Side-chain choices for a minibinder against PagL

The site on lipid A 3-O-deacylase (PagL) from Alteromonadaceae is a spread of largely hydrophobic strands, bordered by loops that carry polar and charged groups. A helical binder has to fit the greasy surface closely while giving partners to any polar groups it covers. All structures and binding effects described here are computed, and none has been measured.

Target sequence: MWLTRHKFLLVTLSLLIALYHAPVNAFNQMSVDVLKGEGEIAGARIGVAPWSPGDYHLPLLGKVVVTTEFSLTQLEASGAAPDLNGNAVFAITPVLRKPLGRLFSIPTEIEFGIGVGLLENRHFGQKDMGSKFQFEDRLGLRMQLTEGLAVSLRYMHYSNGGITESNPGLDFINVSLIYPL

Starting binder, 92 residues: DEEEEAREERREAKKVFDELMGDGRNDELDRRFDEAFDAALEFRRLYKKLDEDDDESMLKAMAAYVSAAQLLFPLIDGVYLHQLKRAAERRR

Co-folded model of the target and the binder:
Amino acid sequence: MWLTRHKFLLVTLSLLIALYHAPVNAFNQMSVDVLKGEGEIAGARIGVAPWSPGDYHLPLLGKVVVTTEFSLTQLEASGAAPDLNGNAVFAITPVLRKPLGRLFSIPTEIEFGIGVGLLENRHFGQKDMGSKFQFEDRLGLRMQLTEGLAVSLRYMHYSNGGITESNPGLDFINVSLIYPL
Amino acid sequence: DEEEEAREERREAKKVFDELMGDGRNDELDRRFDEAFDAALEFRRLYKKLDEDDDESMLKAMAAYVSAAQLLFPLIDGVYLHQLKRAAERRR
């Protein structure tokens, strides 16, 4: 318990130190999110996309923007036992964004991603997630409020893909404040 | 044996891919299919060997997934586009 919490803090601190020392032109964006899951689950998340986004022309979807996001999430399940009430998640998610034009005069994109995440613990709240390894799905809208600030509203889903018989999944609504660099 | 099973799986997947692409097939798509299939096989190998107590095994599987996804998404997108084009041509 203590070692797990200190390990999570060390990883978080290491990411903050890396952000402090990284050249500004090496980062594409940073983000801070809140998450609300089913039941009594809530969370906070930080994310970075350290690589420049690519403009791609897909055969069907046409021009899209692709980024790879690295994130750390802390989940809390209120009312669970102390060894089941917290869980950290490290994830890497390729994210596709498709410009949709303007909504309420604000540049808007749809976001879609299927990534992978690593849970600190496979048991969390009332669930056995079956594995620390999870797929992270996201679908949402991103609005570019100013040159330096976007906001996104997302549905997110974790599932281990059926690698074990226990695969209850987790569903979240995610609101993200995104700082393009 | 696993290699022979993988070769059989590639042949069956390629058959389906070629059928879906029909006259849209070309050598570049064949090369991309093989590249994507190789990446998918590597991810599957690592995924099946995940060790819950080995962080390196987890990270390797995560990296392999990202590589496979980057190759598969454009290929799947192209299959859907071609199918829509064939459906439109049949209506004429």

Each variant is built on the current lead, initially this starting design, and compared with it.

L50->V + E52->D + D55->L alters the binder's loop and the start of helix 3. L50 rests on target F133, E52 hydrogen-bonds to target S131 and the K132 backbone, and D55 grazes target K7. Computed binding goes up sharply, and the variant becomes the current lead. In a shifted pose, V50 still meets target F133, L55 brushes target L118, and D52 bonds to the same target residues while adding a salt bridge to R122. That charge pair plausibly helps, although the three effects cannot be separated here.

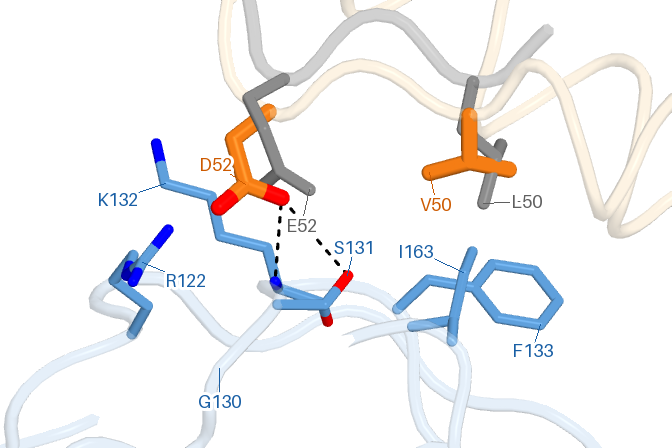
Binder E52->D and L50->V near target R122, S131, K132 and F133, with old side chains gray, new ones orange and target residues blue. Dashes in these pictures mark polar contacts in a single prediction; the text follows the consensus of the predictions, so the two can differ.

Y47->T replaces a helix 2 tyrosine that lies against target F133, F135 and I163 and hydrogen-bonds to the N160 backbone. The variant scores far below the current lead. No reliable pose emerges, but threonine is probably too short to cover that patch or reach the backbone.

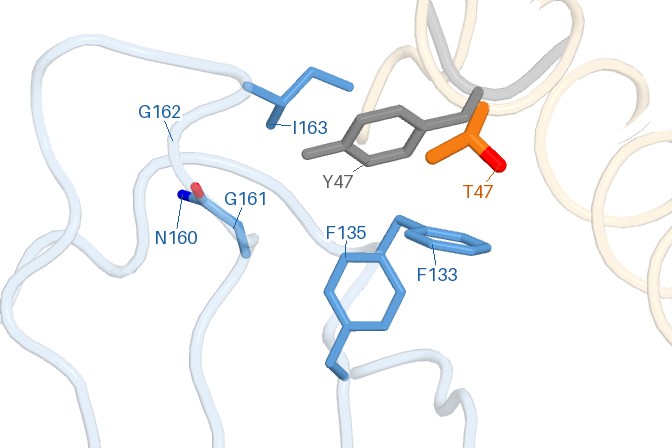
Y47->T, overlaid on the earlier pose, with target F133, F135, N160 and I163.

Q70->H changes a helix 3 residue in glancing contact with target W51. Computed binding is about level, and the substitution is not kept. Histidine settles against target W51 and T68 and hydrogen-bonds to T68, so added contacts alone do not ensure a gain.

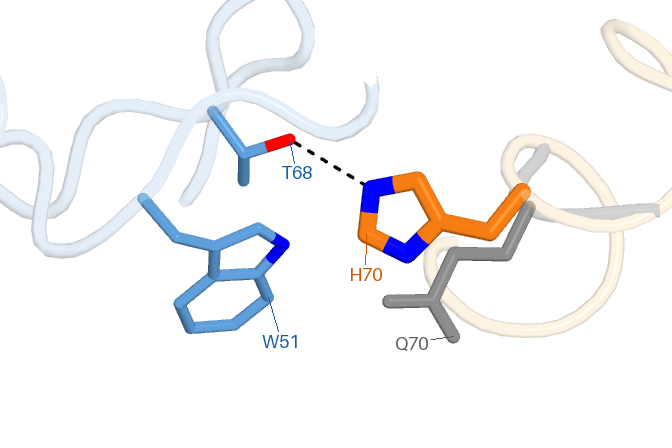
Q70->H beside target W51 and T68.

I76->V trims a helix 3 side chain that touches target L58 and P59. The modelled interaction hardly changes, and isoleucine stays. Valine reaches both partners, which may explain why the missing carbon matters little.

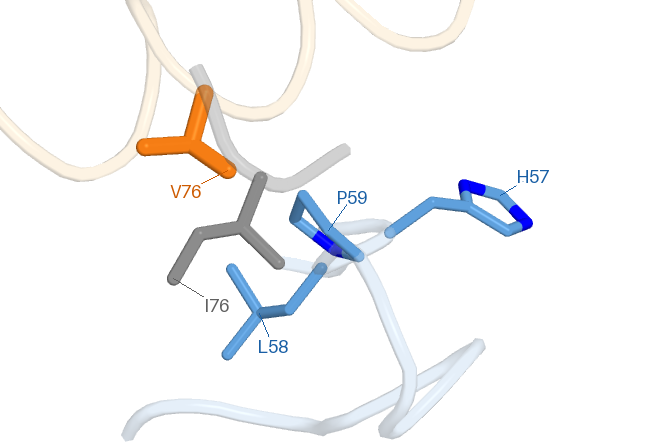
I76->V with target H57, L58 and P59.

M58->I acts early in helix 3, where methionine contacts target L118 and K132. It is predicted to strengthen binding and is carried forward. Isoleucine sits against target L118 and F133, while binder L55, M62 and Q70 gain packing with target L118, F133 and W51, respectively. Its stiffer, branched shape may seat the helix better.

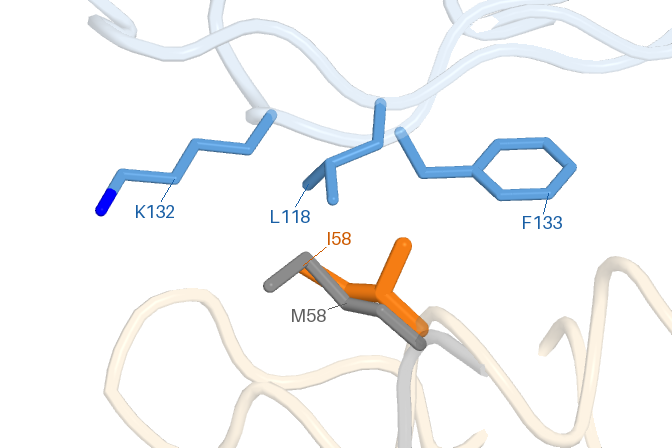
M58->I among target L118, K132 and F133.

D52->A removes the loop carboxylate from a residue that pairs with target R122 and hydrogen-bonds to S131 and the K132 backbone. The modelled interaction gets much weaker, so D52 remains. The binder cannot be placed with confidence, which suggests that these polar links, unavailable to a methyl group, help to anchor it.

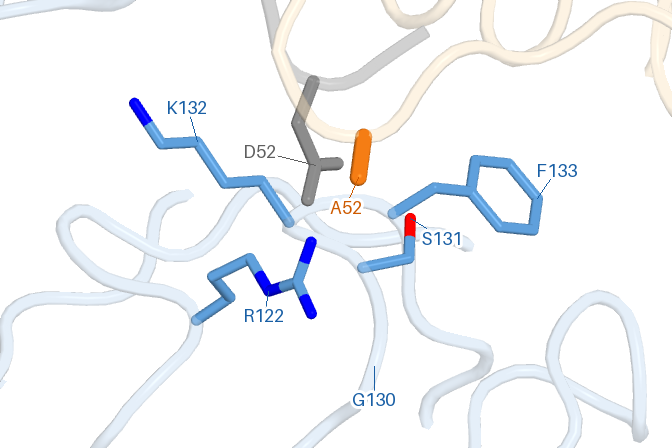
D52->A near target R122, S131 and K132.

Y80->E puts an acid in place of a helix 3 ring that leans on target H57. It scores about even with the current lead and is set aside. Glutamate also touches H57, so this contact apparently needs no ring.

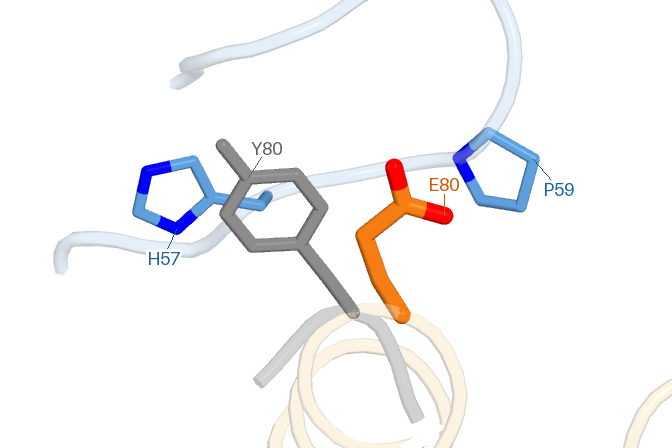
Y80->E next to target H57 and P59.

Y47->L + D52->Y + Y65->W spans three parts of the interface. Y47 covers target F133, F135 and I163, now bonding to the N160 and G161 backbone, and D52 pairs with target R122. Y65, in helix 3, lies over target P94 and I114 to V116 and bonds to the I114 backbone. Computed binding goes down steeply, and nothing is kept. There is no trustworthy pose. Losing Y47 and D52 could account for the fall, leaving tryptophan's effect unknown.

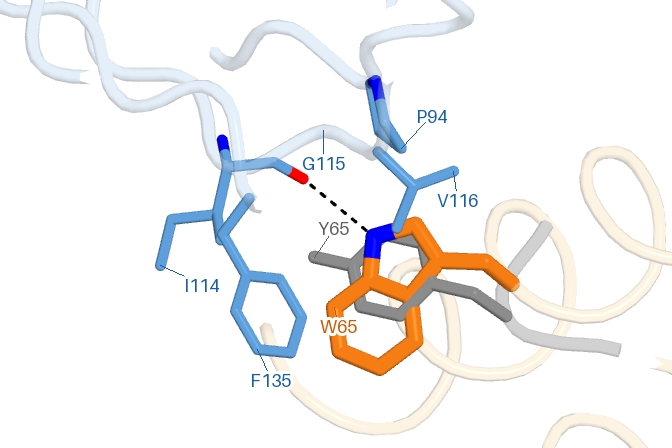
Y65->W over target P94, I114, G115, V116 and F135.

I58->L moves the branch point of a side chain that meets target L118 and F133. This is predicted to weaken binding greatly, and I58 is retained. Leucine keeps both partners. Elsewhere, binder L55, Y65 and I76 lose target L118, P94 and P59, respectively, while Y65 gains target F135. The helix may sit differently, but the contacts do not readily explain so large a drop.

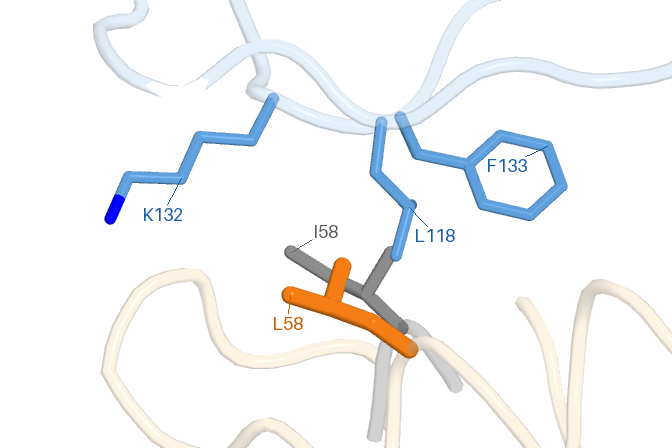
I58->L beside target L118, K132 and F133.

Y47->N + L55->M + L59->D replaces the tyrosine on target F133, F135 and I163, along with two helix 3 leucines: L55 rests on target L118 and L59 skims it. The variant scores far below the current lead and is dropped. The binder adopts a different pose, with N47 bonding to the backbone of target P99, M55 on target L103, and D59 lacking a steady partner. Less hydrophobic surface may make the original site less attractive, though no single substitution can be blamed.

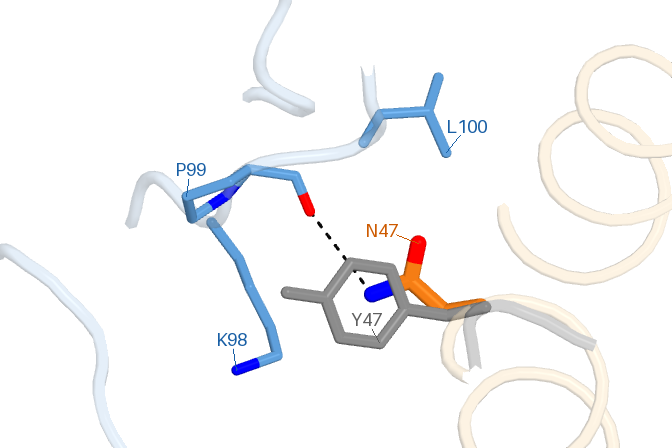
Y47->N with target K98, P99 and L100, the old binder overlaid on the new pose.

Y65->W + F73->L + P74->Y lies wholly in helix 3. Y65 covers target P94 and I114 to V116, F73 touches target Y56 and V66, and P74 meets target Y56. Predicted binding is essentially unchanged, and the current lead stands. W65 keeps the bond to the target I114 backbone and trades P94 for F135. L73 keeps both partners, while Y74 only grazes target Y56. Tryptophan thus seems tolerable at 65, at least in this company.

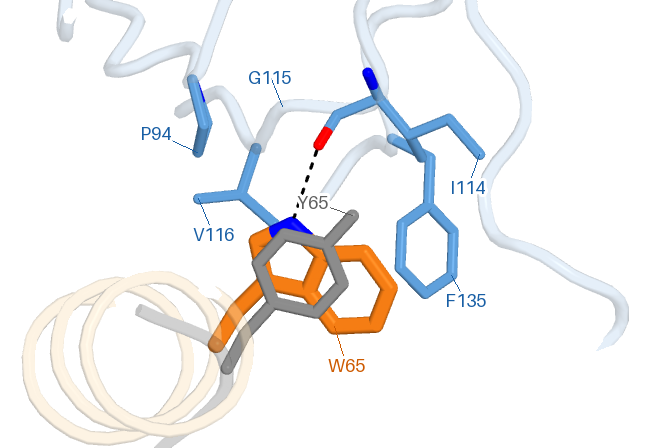
Y65->W against target I114, G115, V116 and F135.

D77->S shortens a helix 3 residue that contacts target Y56 and hydrogen-bonds to the H57 backbone. The modelled interaction holds roughly steady, and serine is not adopted. It preserves both contacts, suggesting that the charge is dispensable.

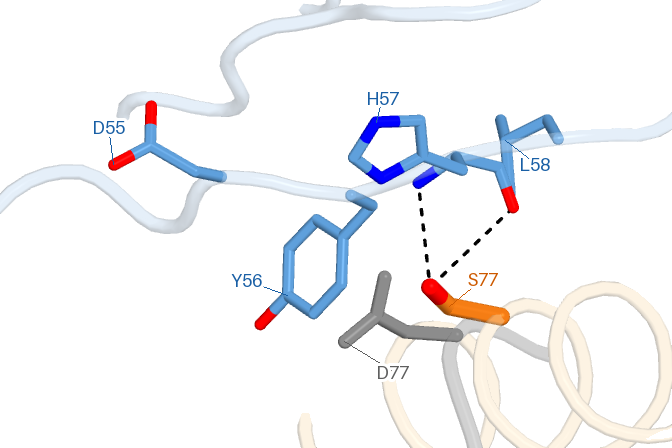
D77->S alongside target D55, Y56, H57 and L58.

Y47->R + D52->M + M62->I changes the tyrosine on target F133, F135 and I163, the partner of target R122, and a helix 3 methionine spread across target F90, I92, V116 to L118 and F133. Computed binding goes down heavily, and the variant is discarded. Its placement is uncertain. The changes at 47 and 52 are likely sufficient, so little can be inferred about I62.

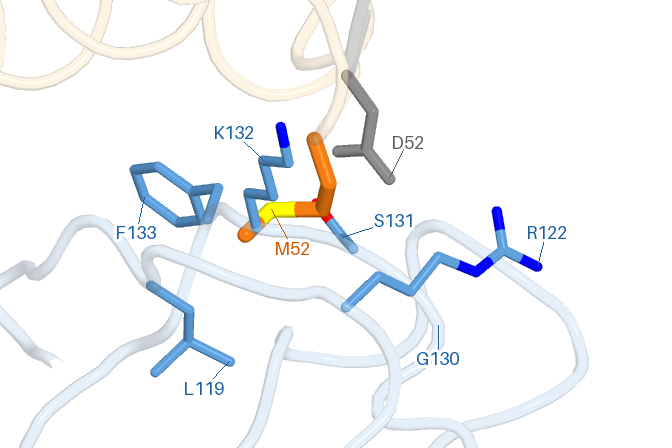
D52->M, overlaid on the earlier pose, with target R122, S131, K132 and F133.

V66->M lengthens a binder helix 3 side chain that touches target W51 and I92. It scores on a par with the current lead, which keeps valine. Methionine holds target I92 and exchanges W51 for P94, apparently an even trade.

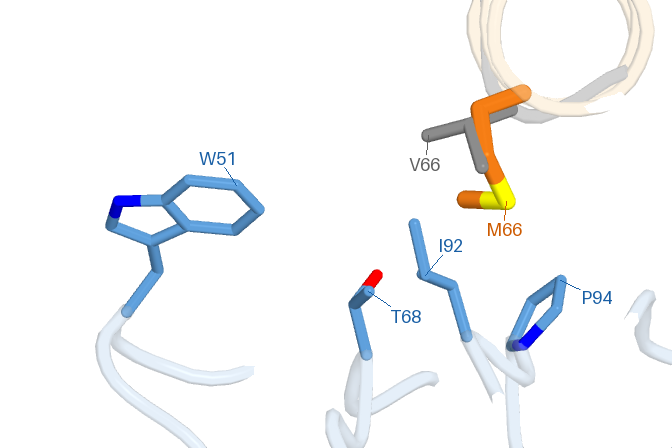
V66->M near target W51, T68, I92 and P94.

Y47->R swaps out the ring that covers target F133, F135 and I163 and bonds to the N160 and G161 backbone. The modelled interaction gets far weaker, and tyrosine stays. Arginine still reaches target F133 and I163 but loses F135 and the backbone bonds. A flexible, charged chain seems a poor substitute for a flat ring tipped with a hydroxyl.

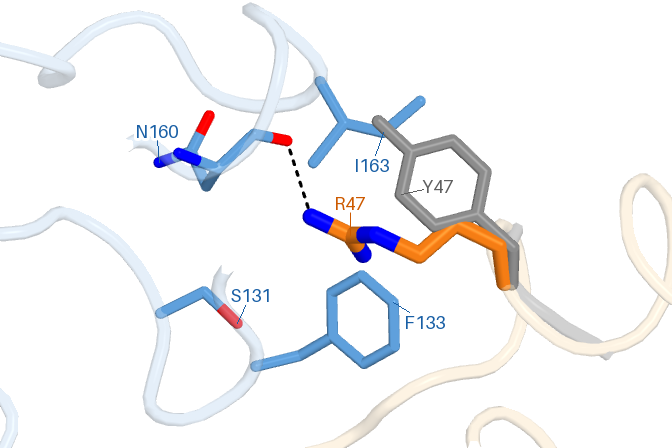
Y47->R with target S131, F133, N160 and I163, the old binder overlaid on the new pose.

I58->L + P74->G + I76->L alters helix 3 where I58 meets target L118 and F133, P74 meets target Y56, and I76 meets target L58 and P59. Computed binding stays about the same, and the set is not kept. Binder L58 adds target K132, G74 scarcely reaches target Y56, and L76 keeps both partners. Since I58->L alone is costly, one or both companions probably compensate.

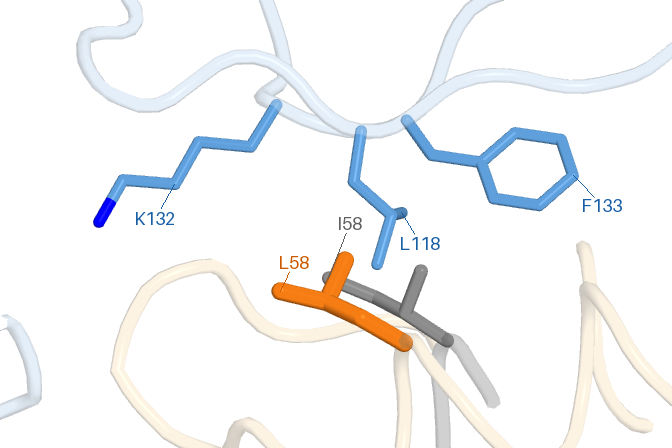
I58->L with target L118, K132 and F133.

I76->L by itself reshapes the side chain on target L58 and P59. It is predicted to strengthen binding, and the variant becomes the current lead. Leucine keeps target L58, while binder V79 takes over the contact with target P59. Leucine favors helices more than isoleucine or valine does, which may contribute, but the contacts give no clear reason.

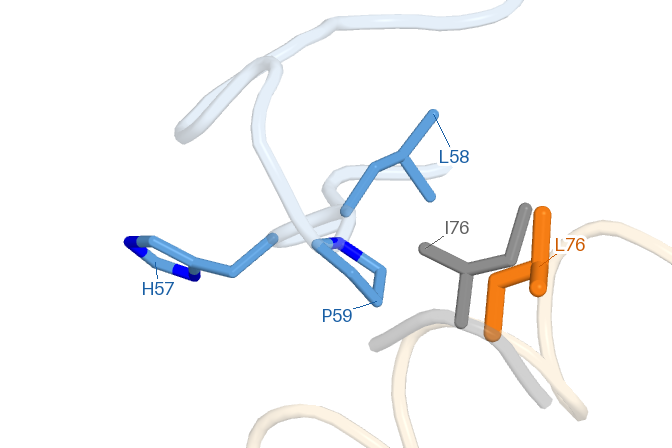
I76->L beside target H57, L58 and P59.

The best design overall carries L50->V + E52->D + D55->L + M58->I + I76->L. It scores far above the start, and its interface is predicted with confidence.

Final binder: DEEEEAREERREAKKVFDELMGDGRNDELDRRFDEAFDAALEFRRLYKKVDDDDLESILKAMAAYVSAAQLLFPLLDGVYLHQLKRAAERRR

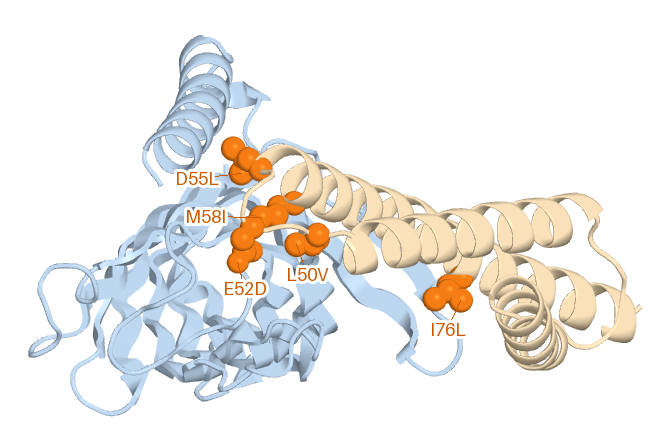
The final complex, with the target pale blue, the binder pale orange and side chains that differ from the start as orange spheres.

The predictions favor hydrophobic packing along PagL's strands, secured by polar bonds to its loops. At binder position 47 they favor tyrosine, which covers target F133, F135 and I163 and bonds to the N160 and G161 backbone. At 52 they favor aspartate, facing target R122, S131 and K132. Isoleucine is preferred at 58, against target L118 and F133, and leucine at 76, against target L58. Binder F43, V50, L55, A61 and M62 supply further nonpolar contact, though none is tested alone, and 65 seems suited to an aromatic that can bond to the target I114 backbone.

Binder positions 66, 70, 73, 74, 77 and 80 accept the substitutions tried with little predicted change, some only tested in combination. The changes to avoid are replacing Y47 or D52, since every variant that does so scores far lower, and making I58->L on its own.